Side-chain replacements in an antibody against kinesin light chain

The target, kinesin light chain from Triparma laevis, possibly a single domain of it: MMNIAIVYQIMKDFGEAEELYERALEGKEGQLGKDHESTIRCARNIKLCLEASGNDERLAQLLAAYPKLKTN

The starting antibody Fv: VH: EVQLVQSGAEVKKPGSSVKVSCKASGGTFRSYDISWVRQAPGQGLEWMGGYNNYRGTPNYAQKFQGRVTITADESTSTAYMELSSLRSEDTAVYYCAREELLLNPGGRFFIPVMDYWGQGTLVTVSS VL: DIQMTQSPSSLSASVGDRVTITCRASQSIFYELNWYQQKPGKAPKLLIYDASSLQSGVPSRFSGSGSGTDFTLTISSLQPEDFATYYCQQSFDYPFTFGQGTKLEIK

Modelled complex:
């Protein structure tokens, strides 16, 4: 799921990439928790995807949930 | 492979504007971003802003907000940076650079880098 | 903005020496630290990305390490062509920011 999202992001198919990343993030949150390195790394890829696509509303929601991904 | 060629040196008076061009060849212009970085004589590097070629939108460092305008023309594969209200402390070499996402060795995380740079454009602001 | 602080600001060393340059971020940037080399009159050149990954074509005497806030660039055996200024740069969040640079001079 995450590997497929990475391919979509490379192809600039940001909508598909975001959808798959969000599903992967939900799975990692359930299995590992929000503070686990693998979960945070997934959220970081989503951040880059949302910045590239300009989805500012989702970006703000993501950063509220993952404050470690932003400048203090 | 990717080459960035910038416009020539400029001498400007305080209060005026300068527009530096950056023509890209190689690769697909729409597939990567262009960053603008300046360096005053004997000083370090300072990121000014960038341009997302996919969206067609700029992103500016707060220090330059209101004075810098970054644009691009996809048909000519050329990015532009315009700095207005010039002051003597704006004397610097201005670089464009390709901003690209690289994957880490595990292939799972994207890392922004500036991997190809233009030759630089000296802008001198003097009375 | 995330402030990047390099140490030392300048340094003199001999060919064959092991050289270490440090970089500290004002907050955790995970591994999102790049290193650039700049020779006089030239544009910067990417050496290392993601703290420790060598860019293609960069000699193996260059290495990077660190995570969080503390990062190190090491040249294991200094060569004459390594005379340059070195910059760290965080790619964690916009605006991208650079350290002030470390000028490496050969004795």
């Amino acid at each position: 799921m995450m590997n497929i999202a990475i391919v979509y992001q490379i192809m600039k198919d940001f909508g598909e990439a975001e959808e798959l990343y969000e599903r992967a993030l939900e799975g990692k949150e359930g299995q590992l928790g929000k503070d686990h390195e693998s979960t945070i790394r997934c959220a970081r890829n989503i951040k880059l995807c949302l910045e590239a696509s300009g989805n500012d509303e989702r970006l703000a929601q993501l950063l509220a949930a993952y404050p470690k991904l932003k400048t203090n | 492979e990717v080459q960035l060629v910038q416009s020539g040196a400029e001498v400007k008076k305080p209060g005026s504007s300068v527009k530096v061009s950056c023509k890209a060849s190689g690769g697909t212009f729409r597939s990567y971003d262009i960053s603008w970085v300046r360096q005053a004589p004997g000083q370090g590097l300072e990121w000014m802003g960038g341009y997302n070629n996919y969206r067609g939108t700029p992103n500016y460092a707060q220090k330059f907000q209101g004075r810098v305008t970054i644009t691009a023309d996809e048909s000519t594969s050329t990015a532009y940076m315009e700095l207005s209200s010039l002051r003597s402390e704006d004397t610097a070499v201005y670089y464009c650079a390709r901003e690209e996402l690289l994957l880490n060795p595990g292939g799972r995380f994207f890392i922004p880098v500036m991997d190809y740079w233009g030759q630089g454009t000296l802008v001198t602001v003097s009375s | 903005d995330i402030q990047m602080t390099q140490s030392p600001s300048s340094l003199s060393a001999s060919v064959g020496d092991r050289v270490t340059i440090t970089c500290r971020a004002s907050q955790s940037i995970f591994y999102e630290l790049n290193w650039y080399q700049q020779k006089p009159g030239k544009a910067p050149k990417l050496l290392i990305y993601d703290a420790s990954s060598l860019q293609s074509g960069v000699p193996s005497r260059f290495s990077g390490s660190g995570s969080g806030t503390d990062f190190t660039l090491t040249i294991s055996s200094l060569q004459p062509e390594d005379f340059a200024t070195y910059y760290c740069q965080q790619s964690f969040d916009y605006p991208f920011t650079f350290g002030q640079g470390t000028k490496l001079e050969i004795k």

The site is mostly helical. The antibody's heavy chain meets the target between Met2 and Phe14, and at Arg41, Asn45 and Ala52 to Gly54. Its light chain meets Ile40, Arg44, Lys47 and the stretch from Leu69 to Asn72. Numbering is sequential along each chain, and residues marked heavy or light are the antibody's.

All structures and outcomes here are computed by a model, with nothing measured at the bench. Each round makes a replacement in the template, the best design so far, and is judged against it.

Q: What does valine in place of light Ile29, in CDR-L1, do?

A: The model rates this variant less likely to bind, so the starting design remains the template. Neither residue holds a steady target contact. Nearby, light Gln27 loses its hydrogen bonds to the backbone of target Lys70 and Asn72, while heavy Arg108 and light Asp93 gain contacts with target Ile6 and Thr71. The smaller valine may shift the loop that carries Gln27.

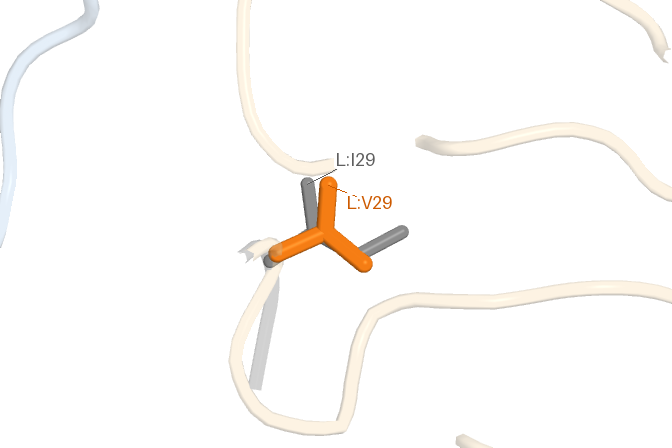
Valine in place of light Ile29, with the old side chain gray and the new one orange; target residues, blue in these close-ups, are too distant to appear here. Only one of the repeated predictions is pictured each time, with dashes for its possible hydrogen bonds; the text counts only contacts that most of the models share.

Q: How does leucine in place of heavy Arg55, in CDR-H2, fare?

A: Binding becomes much less likely, by the model, and the template stands. Arginine lies along target Ala52, Ser53 and Gly54 and hydrogen-bonds to the Ser53 backbone. The leucine variant cannot be placed reliably, perhaps because this helix end needs a long hydrogen-bond donor.

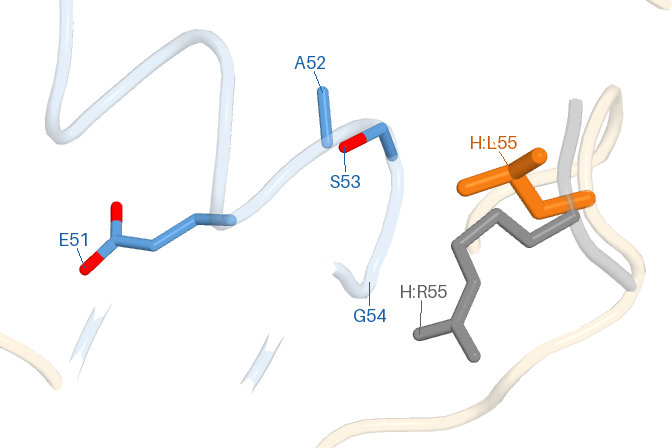
Leucine in place of heavy Arg55, overlaid on the template's pose, beside target Glu51 to Gly54.

Q: What about tryptophan in place of heavy Phe110, in CDR-H3?

A: It is predicted to be far less likely to bind and is discarded. Phenylalanine rests against target Ile6, Gln9 and Ile10, while its backbone hydrogen-bonds to Asn45. With tryptophan the binding arrangement is uncertain; the double ring may be too bulky for this largely hydrophobic patch.

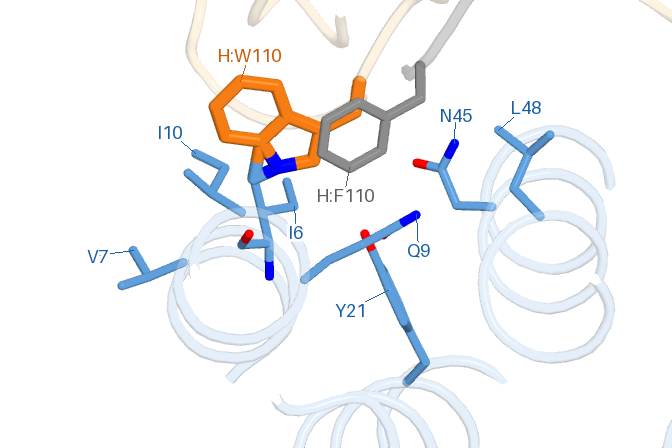
Tryptophan in place of heavy Phe110, with target residues including Ile6, Gln9, Ile10 and Asn45.

Q: What follows from phenylalanine in place of heavy Tyr54, in CDR-H2?

A: The modelled chance of binding falls sharply, so tyrosine stays. Its ring sits against target Lys12 and Phe14, whereas the variant has no dependable position on the target. Only a hydroxyl is removed, and the tyrosine's contacts do not explain why that matters.

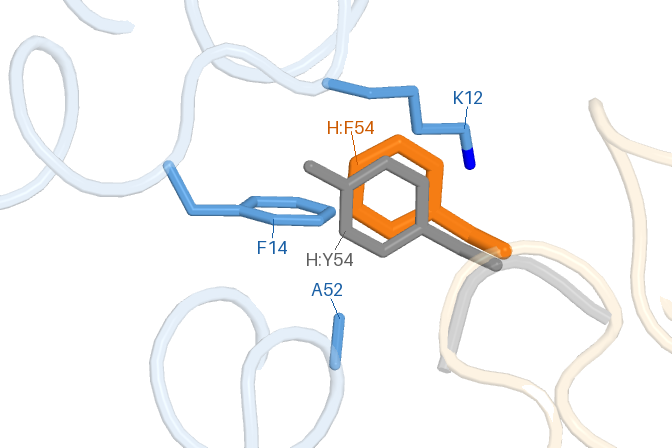
Phenylalanine in place of heavy Tyr54, overlaid on the template's pose, near target Lys12, Phe14 and Ala52.

Q: How does asparagine in place of heavy Phe110 compare with the template?

A: By the model it is less likely to bind, and it is not kept. Asparagine retains the backbone hydrogen bond to target Asn45 and adds a bond to Gln9, but gives up the ring's contact with Ile6 and Ile10. Light Phe92 also loses contact with target Lys70, and light Asp93 its bond to the Thr71 backbone. A polar bond seems a poor trade for hydrophobic cover here.

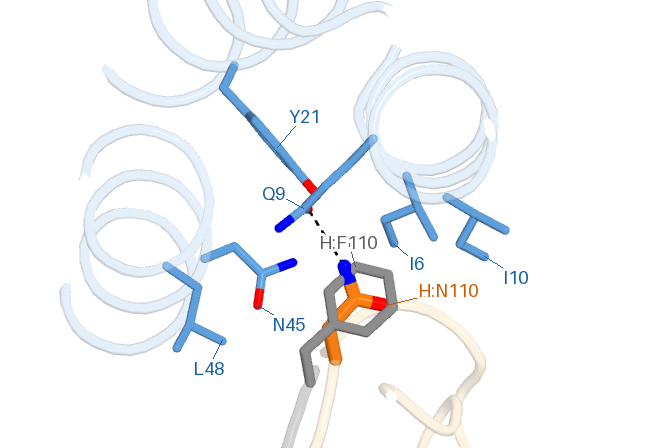
Asparagine in place of heavy Phe110, with target residues including Ile6, Gln9, Ile10 and Asn45.

Q: What happens with lysine in place of heavy Arg108, in CDR-H3?

A: The model finds binding far less likely, and the template keeps arginine. Arg108 hydrogen-bonds to target Asn45 through its backbone, yet the lysine variant yields no trustworthy complex. Lysine offers the same backbone and charge, so that contact leaves the result unexplained.

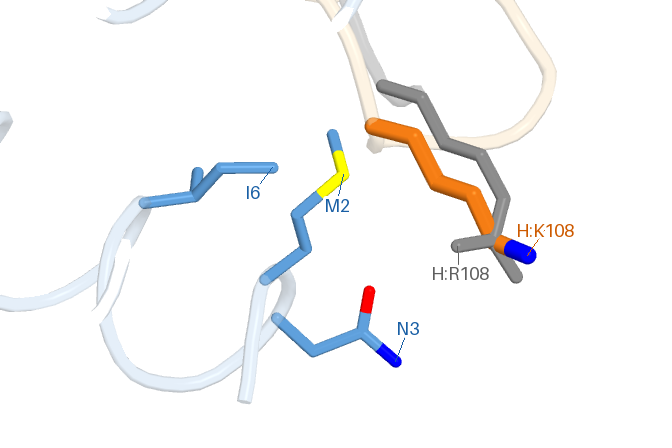
Lysine in place of heavy Arg108, near target Met2, Asn3 and Ile6.

Q: What is the effect of tyrosine in place of light Glu32, in CDR-L1?

A: This variant is much less likely to bind, by the model, and is set aside. Glutamate forms a salt bridge with target Arg44; with tyrosine, the antibody's placement is unclear. A bulky, neutral ring presumably cannot stand in for the negative charge.

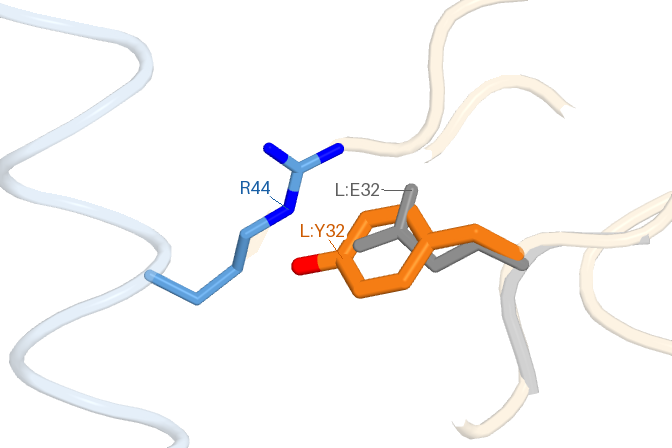
Tyrosine in place of light Glu32, overlaid on the template's pose, beside target Arg44.

Q: And proline in place of light Glu32?

A: The predicted likelihood of binding drops steeply, leaving the template unchanged. Proline cannot form glutamate's salt bridge with target Arg44, and the model settles on no firm arrangement. Beyond removing the charge, proline's rigid ring may distort the loop.

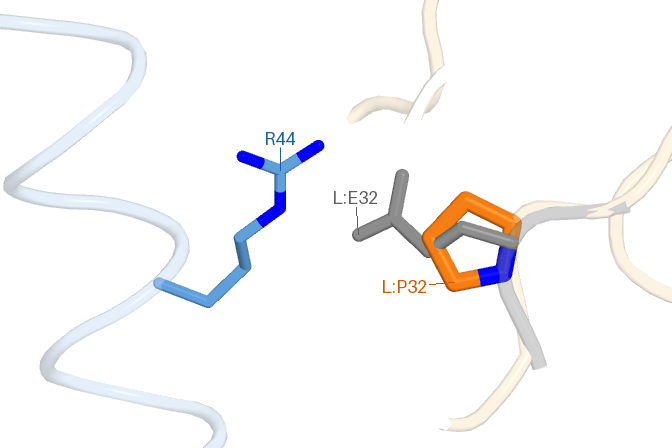
Proline in place of light Glu32, overlaid on the template's pose, beside target Arg44.

Q: How does methionine in place of heavy Phe109, in CDR-H3, turn out?

A: Binding is far less likely in the model, so phenylalanine remains. Its ring lies against target Met2 and Arg41, while the methionine variant cannot be positioned with confidence. Methionine is hydrophobic too, which suggests that a flat, rigid shape matters here.

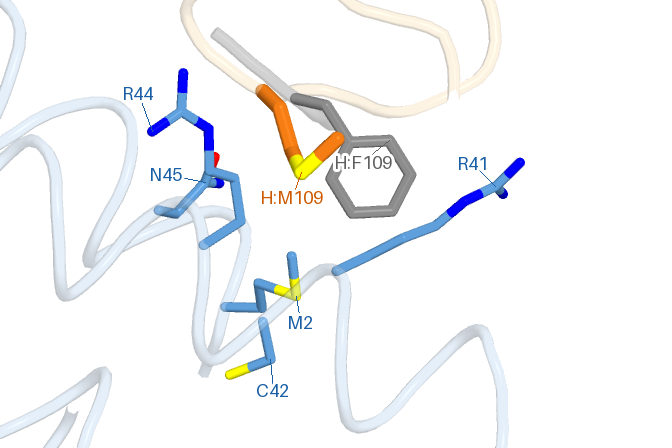
Methionine in place of heavy Phe109, overlaid on the template's pose, with target residues including Met2, Arg41 and Asn45.

Q: What does valine in place of heavy Leu103, in CDR-H3, bring?

A: The model makes it much less likely to bind, and leucine is retained. Leucine touches target Ile6, a natural hydrophobic pairing. Valine leaves the complex poorly defined, possibly because it is too short to reach that isoleucine.

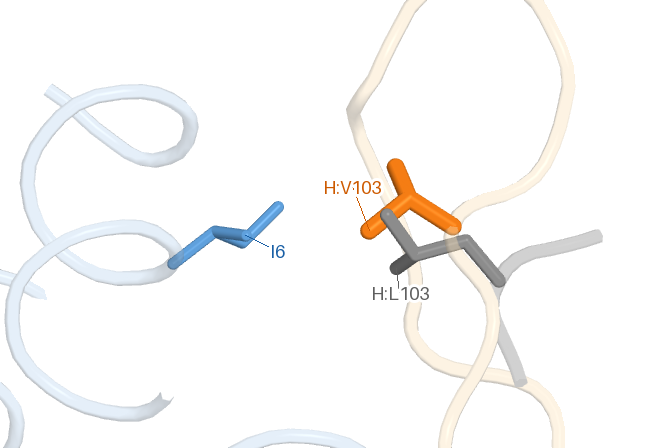
Valine in place of heavy Leu103, near target Ile6.

Q: Where does glutamine in place of heavy Phe109 lead?

A: It leads to a design far less likely to bind, by the model, and is dropped. No reliable interface takes over from the ring's contacts with target Met2 and Arg41. A flexible, polar amide is probably ill suited to covering methionine and the nonpolar stem of arginine.

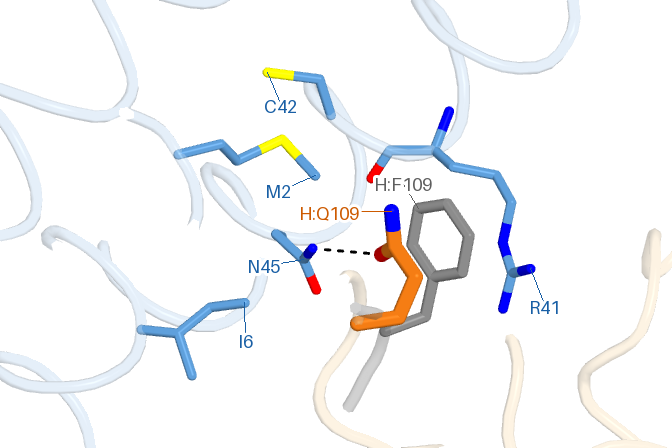
Glutamine in place of heavy Phe109, with target residues including Met2, Ile6 and Arg41.

Q: What comes of proline in place of heavy Tyr54?

A: Predicted binding becomes much less likely, and the template holds. Proline lacks the ring that reaches target Lys12 and Phe14, and the variant's position is uncertain. Since phenylalanine also fares badly, the site may need tyrosine's ring and hydroxyl together.

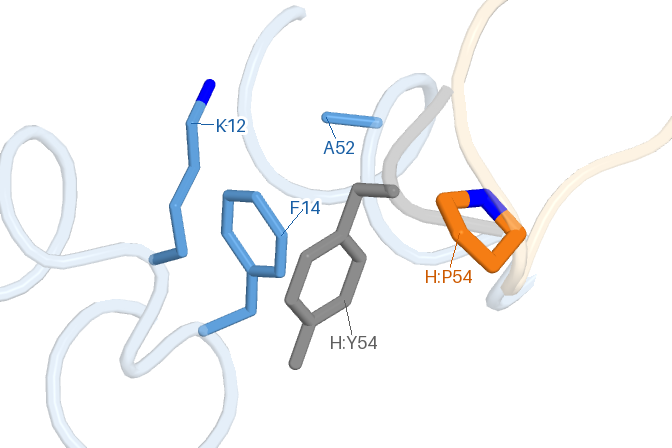
Proline in place of heavy Tyr54, overlaid on the template's pose, near target Lys12, Phe14 and Ala52.

Q: How does arginine in place of heavy Phe109 perform?

A: The model judges it far less likely to bind, so it is not adopted. Phenylalanine's fit against target Met2 and Arg41 gives way to an unresolved arrangement. Repulsion from Arg41 may contribute, but what arginine shares with methionine and glutamine is the lack of an aromatic ring.

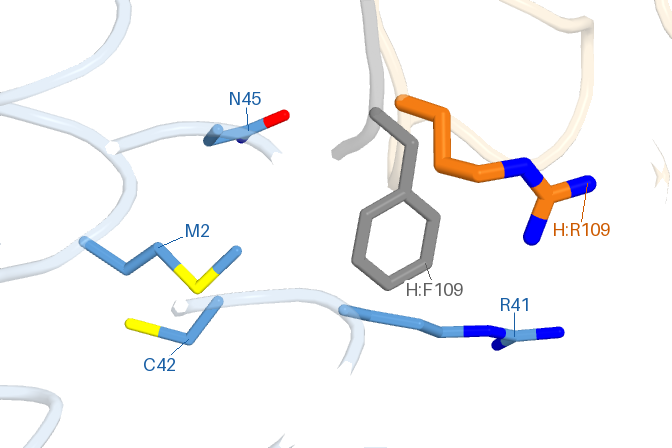
Arginine in place of heavy Phe109, overlaid on the template's pose, with target residues including Met2, Arg41 and Asn45.

Q: What results from aspartate in place of light Glu32?

A: This design is more likely to bind, by the model, and becomes the template. The salt bridge with target Arg44 survives. Light Tyr31 gains a hydrogen bond to target Glu37 and contact with Arg41, and heavy Arg108 gains a hydrogen bond to target Asn3. Unlike tyrosine and proline, aspartate keeps the charge, and its shorter reach may draw the loop closer.

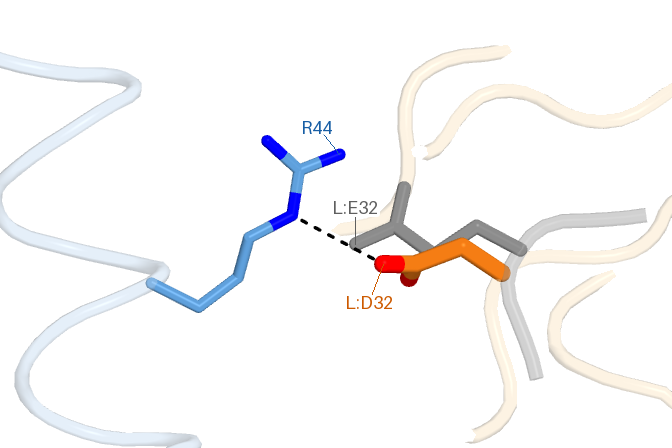
Aspartate in place of light Glu32, beside target Arg44.

Q: What does leucine in place of light Phe30, in CDR-L1, do to this template?

A: The model rates binding more likely, and leucine is carried forward alongside light Asp32. Phenylalanine touches target Ile40 and Lys68, while leucine touches only Ile40. Heavy Arg108 loses its bond to target Asn3 and now lies near the like charge of Lys28. Leucine may suit Ile40 better, but these contacts do not explain the gain.

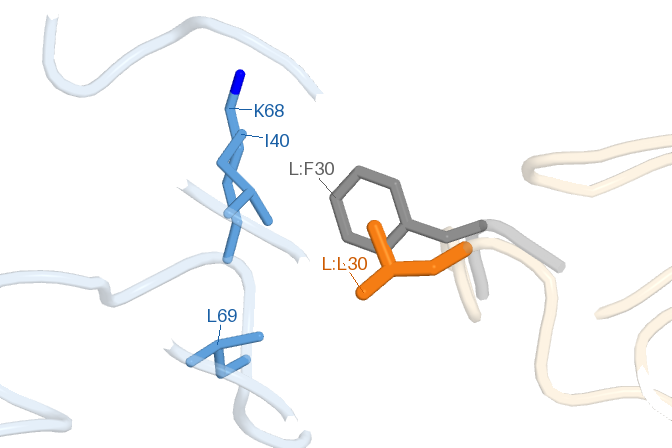
Leucine in place of light Phe30, near target Ile40, Lys68 and Leu69.

The best design overall carries light Leu30 and Asp32. By the model, it is far more likely to bind than the starting antibody, and its interface is confidently predicted.

Its sequence: VH: EVQLVQSGAEVKKPGSSVKVSCKASGGTFRSYDISWVRQAPGQGLEWMGGYNNYRGTPNYAQKFQGRVTITADESTSTAYMELSSLRSEDTAVYYCAREELLLNPGGRFFIPVMDYWGQGTLVTVSS VL: DIQMTQSPSSLSASVGDRVTITCRASQSILYDLNWYQQKPGKAPKLLIYDASSLQSGVPSRFSGSGSGTDFTLTISSLQPEDFATYYCQQSFDYPFTFGQGTKLEIK

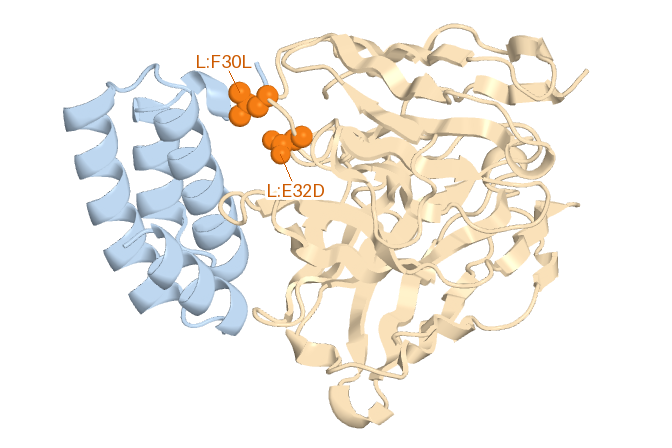
The final complex, with the target pale blue, the antibody pale orange and the replaced side chains as orange spheres.

On the heavy chain, the predictions favor hydrophobic cover for the target's first helix: Leu103 against Ile6, Phe109 against Met2 and Arg41, and Phe110 against Ile6 and Ile10. They also favor heavy Tyr54 beside target Lys12 and Phe14, the long, polar heavy Arg55 at the helix end around target Ser53, and arginine over lysine at heavy 108.

On the light chain, they favor a short acid at position 32 facing target Arg44, leucine at 30 against target Ile40, and isoleucine at 29. The final model also pairs light Asp50 with target Arg41, light Asp93 with Lys47 and light Tyr31 with Glu37, though these positions are untested.

The predictions argue against removing the charge at light 32, taking the ring from heavy 109, putting a bulkier or polar residue at heavy 110, shortening heavy 103, or assuming that a chemically similar replacement is harmless.